Mutating a nanobody against a Leeuwenhoekiella gamma-glutamyl cyclotransferase

The target, an AIG2-like gamma-glutamyl cyclotransferase: METDSPNQIAVFSYGTLQDPEVQKELYNRVLEGQPDRLSGYILERINLLDSSFNYIAYPIAKPTGNPQDSVEGVVFYLSEHELKFTDTYESEAYERVLIKLDSGIEAIVYQTPIR

The starting nanobody: QLQLVESGGGLVQAGGSMRLSCAASRNIEKFLMGWHRQAPGKQRELVAKILGDVTLYADSVKGRFTISRDNTKNTVYLQMNSLKVEDTAVYYCAAFDLPTRPSYWGQGTQVTVSS

Structure prediction before any mutation:
């Protein structure tokens, strides 16, 4: 039994998912977001090969364990189906984890893989 | 650059079926591929999209239309069943290259559903 999922899954974005044009293409809507912060992380750059065979640098969150490190971003709420699109959109270079943000919201974050 | 060429349109009776094809000029595996349509006097609207194996359909076509892709042939398909007069439109193939963000569009193919 499949029905449309409500938009209840929190995702913390520090990158291109914040772009309304990316949102329109992935989700057919512009998302409303809430600014938030993820402590214990820094942003690094990762070079990914695009469909035109050019390397482009993208941010990737890396855990440091240092509470003075933080990453600013935006929380968006997605349906389960929209999350599947998001997982496919994020490269296999990223790992999906569930983490509590500084606000107390538990949100999905795409970070450096652990091992 | 990515070029997209649609084919398979034409005249069909209501209740009938039709399959559209979209041939791409190069590998489309990492693109968000979609079908859009524009009826006379209306805005262009999303019909279906596919990223990897994840699909999404407009409510008006769910259960009747199926988007698929064959990456070995660089081709996206739209199988349209149980066609209705209101499905009459020009159908466009589109590709969105996330995250570099250029959109690519085909020239369109006319689908006319007669009662």
């Amino acid at each position: 039994m499949e029905t449309d999922s409500p938009n209840q899954i929190a995702v913390f974005s520090y990158g291109t998912l914040q772009d309304p044009e990316v949102q329109k293409e992935l989700y057919n809507r512009v998302l409303e977001g809430q600014p938030d912060r993820l402590s214990g992380y820094i942003l690094e750059r990762i070079n990914l090969l695009d469909s035109s065979f050019n390397y482009i640098a993208y941010p990737i969150a890396k855990p440091t364990g240092n509470p003075q490190d933080s990453v600013e971003g935006v929380v968006f709420y997605l349906s389960e189906h929209e999350l599947k699109f998001t997982d496919t959109y994020e490269s296999e270079a990223y790992e999906r984890v569930l983490i509590k943000l500084d606000s107390g919201i538990e949100a999905i974050v795409y970070q450096t893989p652990i091992r | 650059q990515l070029q997209l060429v649609e084919s398979g349109g034409g005249l069909v009776q209501a209740g009938g079926s039709m399959r559209l094809s979209c041939a791409a000029s190069r590998n489309i595996e990492k693109f968000l591929m979609g079908w859009h349509r524009q009826a006379p006097g209306k805005q262009r609207e999303l019909v279906a999209k596919i990223l990897g194996d994840v699909t999404l359909y407009a409510d008006s076509v769910k259960g009747r239309f199926t988007i698929s892709r064959d990456n070995t042939k660089n081709t996206v398909y739209l199988q349209m069943n149980s066609l209705k007069v209101e499905d009459t439109a020009v159908y466009y193939c589109a590709a969105f290259d996330l995250p570099t963000r250029p959109s690519y569009w085909g020239q369109g193919t006319q689908v006319t559903v007669s009662s």

The site centered on two helical stretches of the target, one bearing Glu25 and Leu26, the other His81, Lys84, Phe85, Thr88 and Tyr89. The binder's CDR2 and CDR3 loops covered them, while CDR1 reached a target loop around Ser51. Residues are numbered sequentially along each chain, not by an antibody scheme.

All structures and binding outcomes here were computed, not measured. Each variant was built on the best design so far, called the working design, and replaced it only if predicted to bind better.

L56A shortened a CDR2 leucine that lay against target His81 and Phe85. The predicted result was a gain in binding over the start, and the variant became the working design. Ala56 touched target Met1 and Phe85, and binder Arg101 reached target Glu21. The smaller side chain may have let the nanobody settle more comfortably.

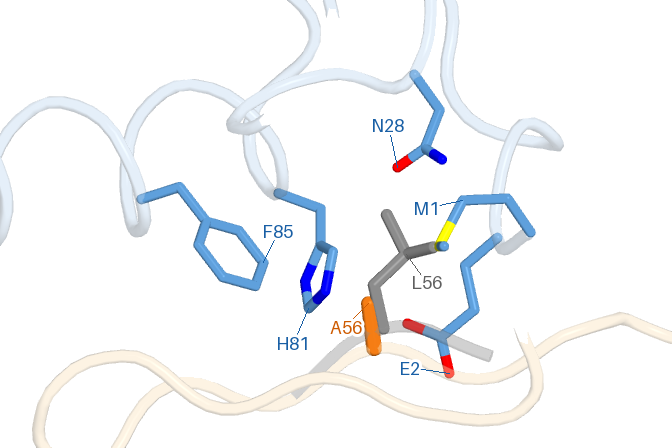
L56A near target Met1, His81 and Phe85, with the old side chain gray, the new one orange and target residues blue. The close-ups each come from a single predicted structure, whose polar contacts are dashed; the text follows the consensus of the predictions, so the two can differ.

L32R put a positive charge in CDR1, where leucine had rested on target Glu25. In the prediction, it fell far short of the working design. No reliable bound arrangement emerged. Despite the nearby acid, arginine may have been too long or too polar for this spot.

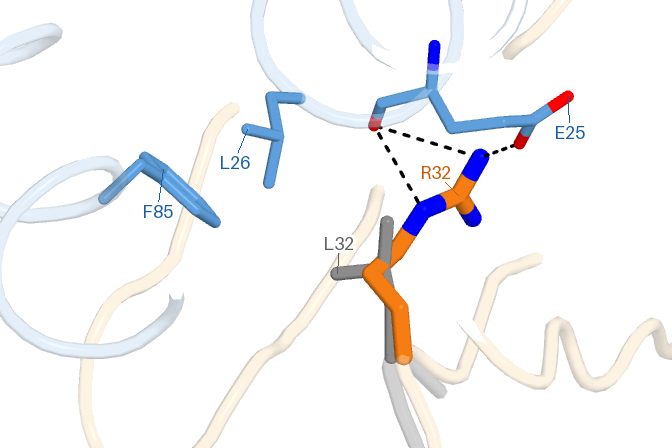
L32R beside target Glu25, Leu26 and Phe85.

L98F enlarged a CDR3 leucine that contacted target Glu25, Leu26 and Tyr89. This pushed predicted binding downward. Phe98 kept only Leu26 and Tyr89, and binder Leu32, Pro99 and Arg101 lost their respective contacts with target Glu25, Tyr89 and Glu21. In this background, the ring seemed to displace its neighbors.

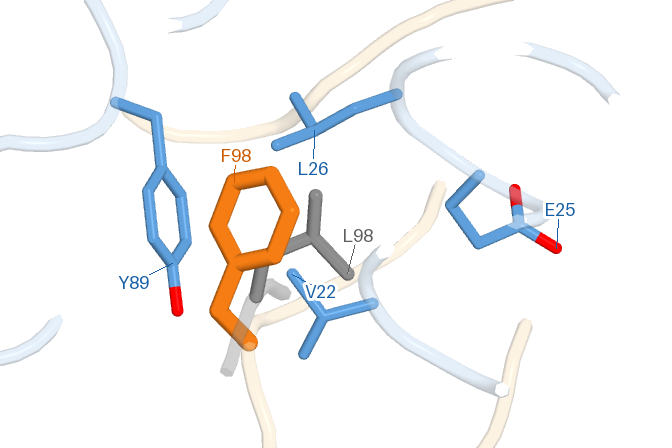
L98F among target Val22, Glu25, Leu26 and Tyr89.

K30S/V54W/P99Y altered every CDR. Binder Lys30 had hydrogen-bonded to the backbone of target Leu49, Val54 had met target Lys84 and Phe85, and Pro99 had touched target Thr16, Tyr58 and Tyr89. The effect on modelled binding was a large reduction. The nanobody could not be placed with confidence, and no single mutation could be blamed.

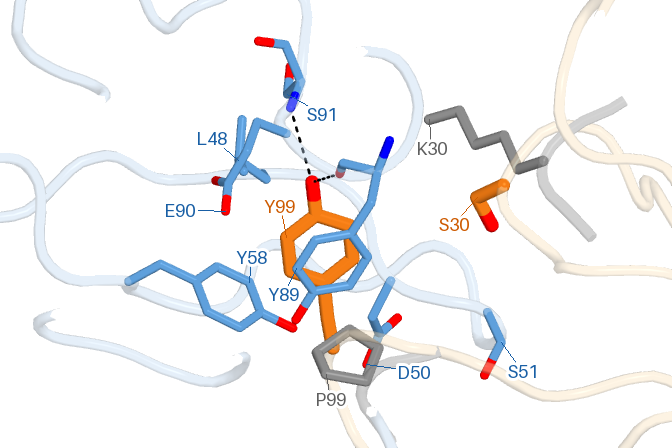
P99Y and K30S near target Asp50, Ser51, Tyr58 and Tyr89.

R26Q/K49I removed two positive charges. Binder Arg26 had hydrogen-bonded to the backbone of target Ser51. Binder Lys49 had bonded to target Asn28 and the backbone of Glu25 and Leu26, while leaning on Phe85. Predicted binding was greatly diminished, with no dependable pose. Isoleucine cannot replace lysine's side-chain hydrogen bonds, a plausible cause that was not tested alone.

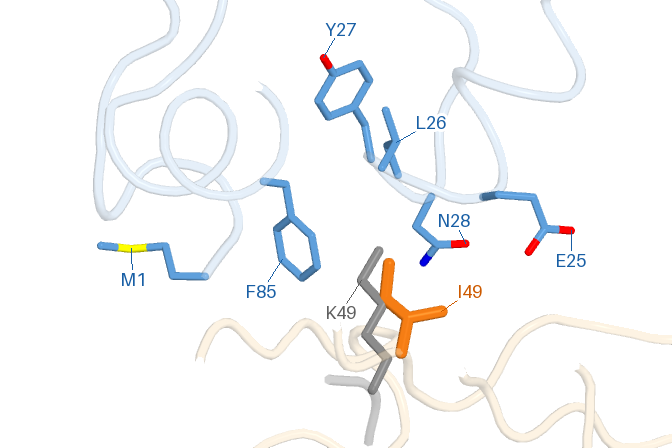
K49I beside target Glu25, Leu26, Asn28 and Phe85.

L32Y/V54L/A58K enlarged binder Leu32, which lay on target Glu25, Val54, on target Lys84 and Phe85, and Ala58, which grazed target Met1. The computed result was a large loss against the working design. There was no trustworthy complex to inspect, though crowding at the helices was one possibility.

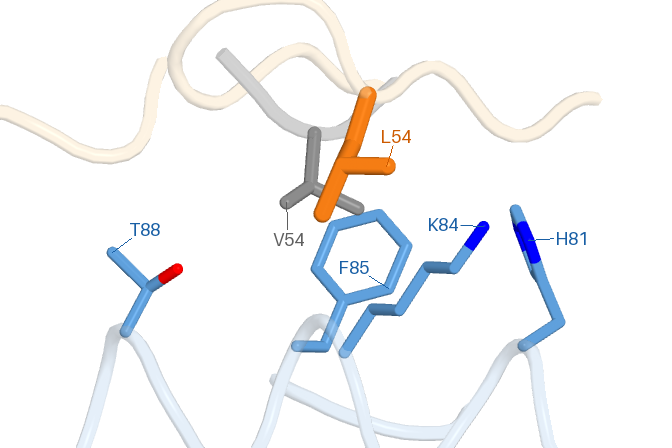
V54L beside target His81, Lys84, Phe85 and Thr88.

R26T/K30F replaced the CDR1 residues that hydrogen-bonded to the target backbone at Ser51 and Leu49. The pair was predicted to underperform the working design. Neither new residue held a steady contact, and binder Pro99 left target Thr16. Long hydrogen-bond donors probably reached the target loop more easily.

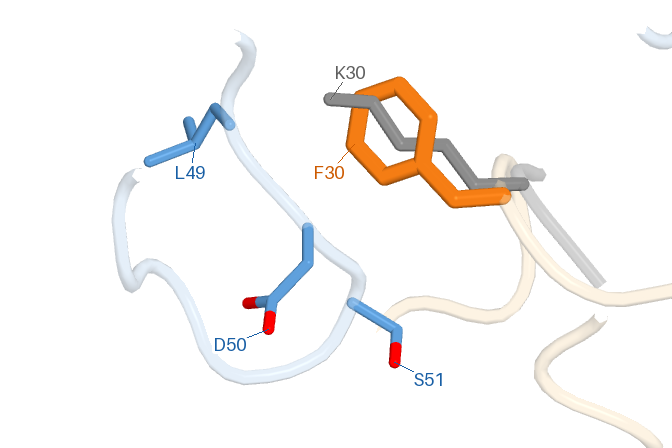
K30F next to target Leu49, Asp50 and Ser51.

K49P/G52Y/P99Y changed the binder's hydrogen-bonding Lys49, a CDR2 glycine that brushed target Thr88, and the proline on target Thr16, Tyr58 and Tyr89. Together they drove expected binding far down. Pro49 kept only target Phe85, while the new tyrosines met target Thr88 and Tyr58. Binder Thr55 lost its backbone bond to target His81. New links from binder Lys30 to target Glu92 and binder Asp59 to target Thr3 apparently could not offset the lost CDR2 bonds.

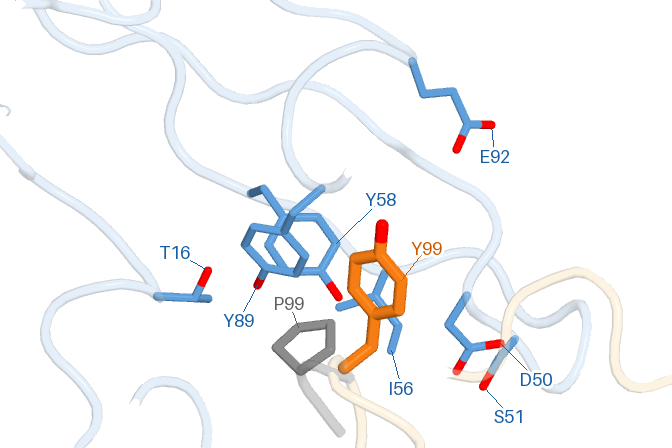
P99Y among target Thr16, Tyr58, Tyr89 and Glu92.

R26Y/T55I replaced the arginine bonded to target Ser51 and the CDR2 threonine whose backbone bonded to target His81. Its predicted effect was to reduce binding. Ile55 kept the backbone bond, but Tyr26 only skimmed target Ser51 and Ser52, and binder Arg101 left target Glu21. Losing these arginine contacts may have contributed.

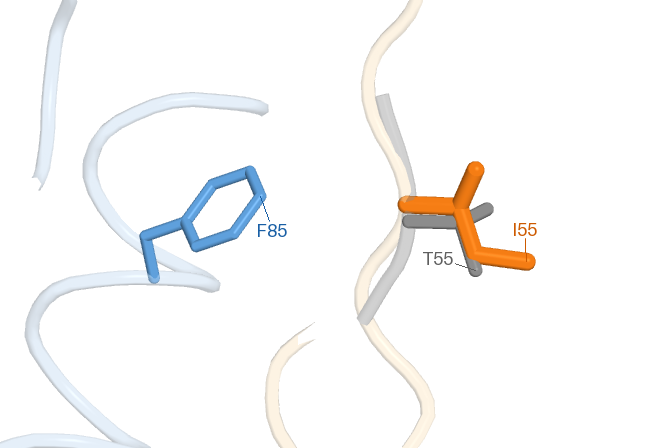
T55I near target Phe85.

L51Q put an amide where a CDR2 leucine had nestled against target Phe85, Thr88 and Tyr89. Modelled binding was sharply diminished, and the pose became uncertain. This lone mutation suggested that the largely aromatic patch needed a nonpolar partner.

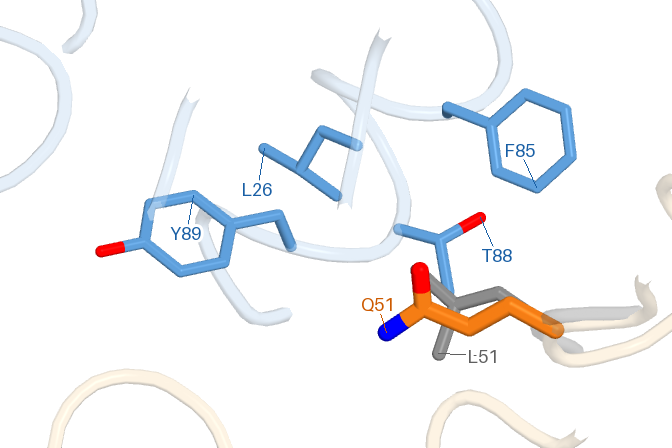
L51Q among target Leu26, Phe85, Thr88 and Tyr89.

T55L/L98Y changed the threonine bonded to target His81 and the leucine on target Glu25, Leu26 and Tyr89. The result was a large predicted loss. Leu55 preserved the backbone bond, but Tyr98 touched only target Tyr89, which binder Pro99 no longer reached. The new hydroxyl may have fitted poorly between the helices, although that mutation was not isolated.

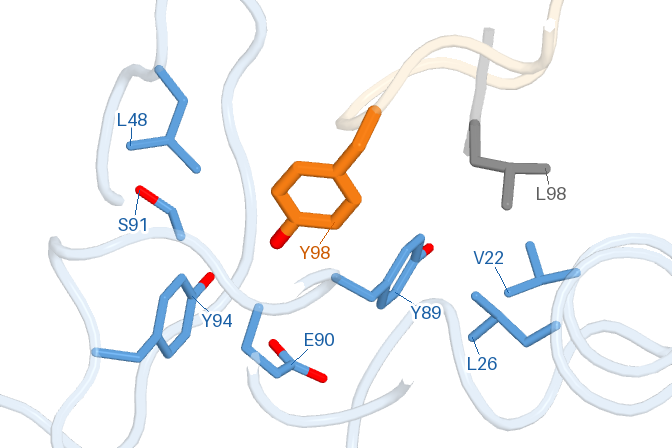
L98Y near target Val22, Leu26 and Tyr89.

L98F/P99Y placed adjacent rings in CDR3, where leucine had touched target Glu25, Leu26 and Tyr89, and proline target Thr16, Tyr58 and Tyr89. It outperformed the working design in the prediction and was carried forward. Phe98 kept the leucine's partners and added target Val22. Tyr99 lay against target Asp50, Ile56 and Tyr58 and hydrogen-bonded to Glu92, which also formed a salt bridge with binder Lys30. Since L98F alone had lost ground, its fit seemed to depend on the surrounding sequence.

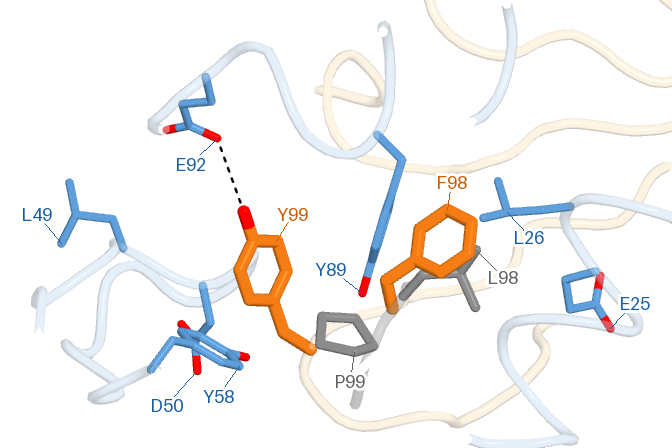
P99Y and L98F with target Glu25, Leu26, Asp50, Tyr58, Tyr89 and Glu92.

F31S/L32I/Y99P changed binder Phe31, on target Ser51, and Leu32, on target Glu25, and removed the tyrosine bonded to target Glu92. This moved computed binding downward. Ile32 added target Leu26 and Pro99 kept the tyrosine's packing partners, but Ser31 made no lasting contact and the Glu92 hydrogen bond disappeared. Binder Lys30 also lost target Leu49, and Phe98 lost target Leu26, so the cost may have been spread over several positions.

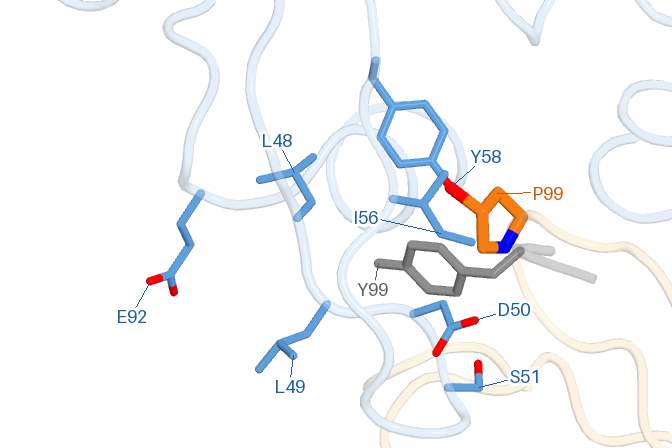
Y99P near target Asp50, Ile56, Tyr58 and Glu92.

M33V changed a CDR1 methionine with no stable target contact. It did essentially nothing to predicted binding and was not kept. Valine made no steady contact either, which probably explained the tie.

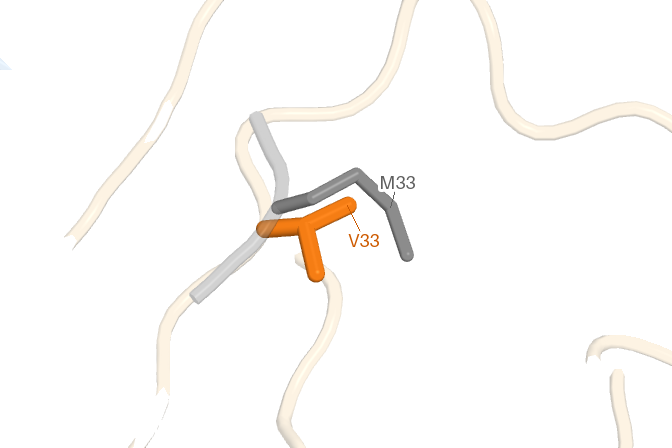
M33V, with no target residue close enough to be drawn.

F31D/Y99P/P102S replaced the phenylalanine on target Ser51, the tyrosine on target Asp50, Ile56, Tyr58 and Glu92, and a CDR3 proline with no steady partner. Predicted binding was enhanced, and this became the working design. Asp31 only grazed Ser51, Pro99 touched Ile56, and Ser102 stayed unengaged. Binder Leu32 gained target Leu26 and Arg101 gained target Val22, while the bonds from binder Arg26 and Asp97 to target Ser51 and the Lys30 salt bridge were lost. The contacts did not clearly explain the gain. Phe98 with Pro99 had fared worse earlier, which pointed to F31D, P102S or both.

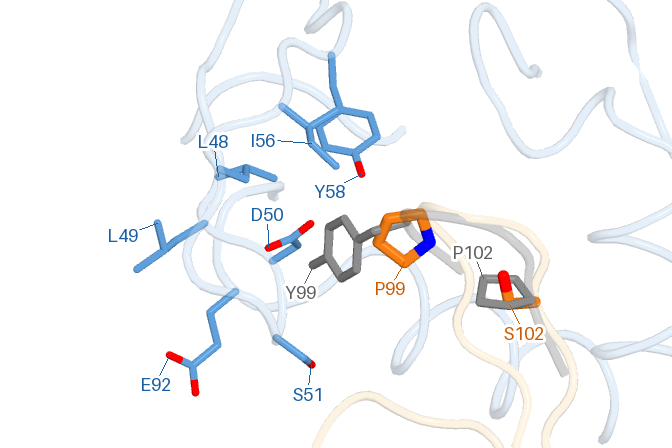
Y99P and P102S with target Asp50, Ser51, Ile56 and Tyr58.

D31T/L32S/K49D altered the aspartate near target Ser51, the leucine on target Glu25 and Leu26, and the lysine bonded to their backbone and to target Asn28. The modelled result was a large loss, with no credible pose. Aspartate cannot donate hydrogen bonds to backbone carbonyls and serine offers little packing surface, so either could have contributed.

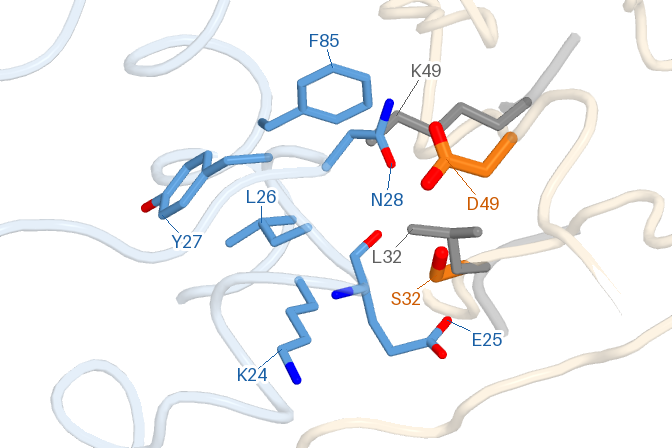
K49D and L32S beside target Glu25, Leu26, Asn28 and Phe85.

T55H exchanged the threonine whose backbone bonded to target His81. It roughly matched the working design in predicted binding and was not adopted. His55 made the same bond, as isoleucine and leucine had, presumably because the bond did not involve the side chain.

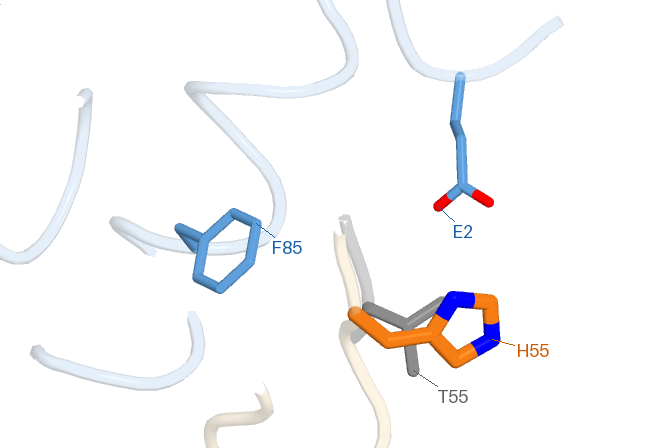
T55H near target Glu2 and Phe85.

The best design overall carried F31D/L56A/L98F/P102S. It had a confidently modelled interface and was predicted to bind far better than the start.

Its sequence: QLQLVESGGGLVQAGGSMRLSCAASRNIEKDLMGWHRQAPGKQRELVAKILGDVTAYADSVKGRFTISRDNTKNTVYLQMNSLKVEDTAVYYCAAFDFPTRSSYWGQGTQVTVSS

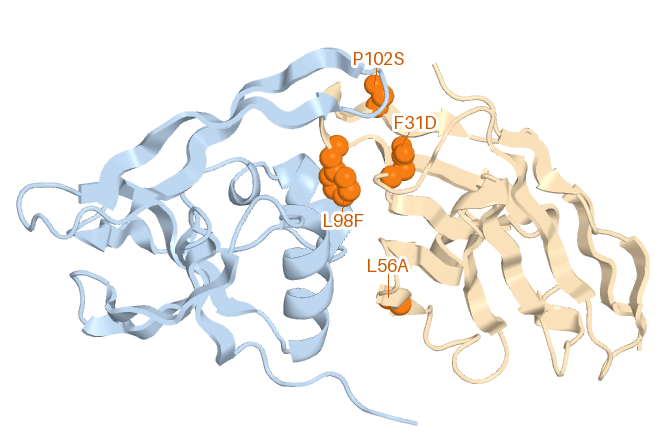
The final complex, with the target pale blue, the binder pale orange and side chains that differ from the start as orange spheres.

The predictions favored a binder anchored on the target's helices. In CDR2, that meant Lys49 donating hydrogen bonds to target Asn28 and the backbone of Glu25 and Leu26, with nonpolar Leu51, compact Val54 and small Ala56 around target Phe85. In CDR1, it meant a medium aliphatic residue at position 32 against target Glu25 and Leu26, and Lys30 reaching the backbone of target Leu49. In CDR3, Phe96 rested on target Glu25, Phe98 spanned target Val22, Glu25, Leu26 and Tyr89 when the surrounding sequence suited it, and Pro99 met target Ile56. Binder Arg101 lay along target Glu21 and Val22 and formed a salt bridge with Asp19.

Binder positions 33 and 55 tolerated the single mutations tried, and hydrogen bonds to target Ser51 were dispensable in the final design. The predictions disfavored arginine at binder position 32 and glutamine at 51. On the weaker evidence of combined mutations, they also argued against replacing Lys49 or Lys30, enlarging Val54, or placing tyrosine at 98.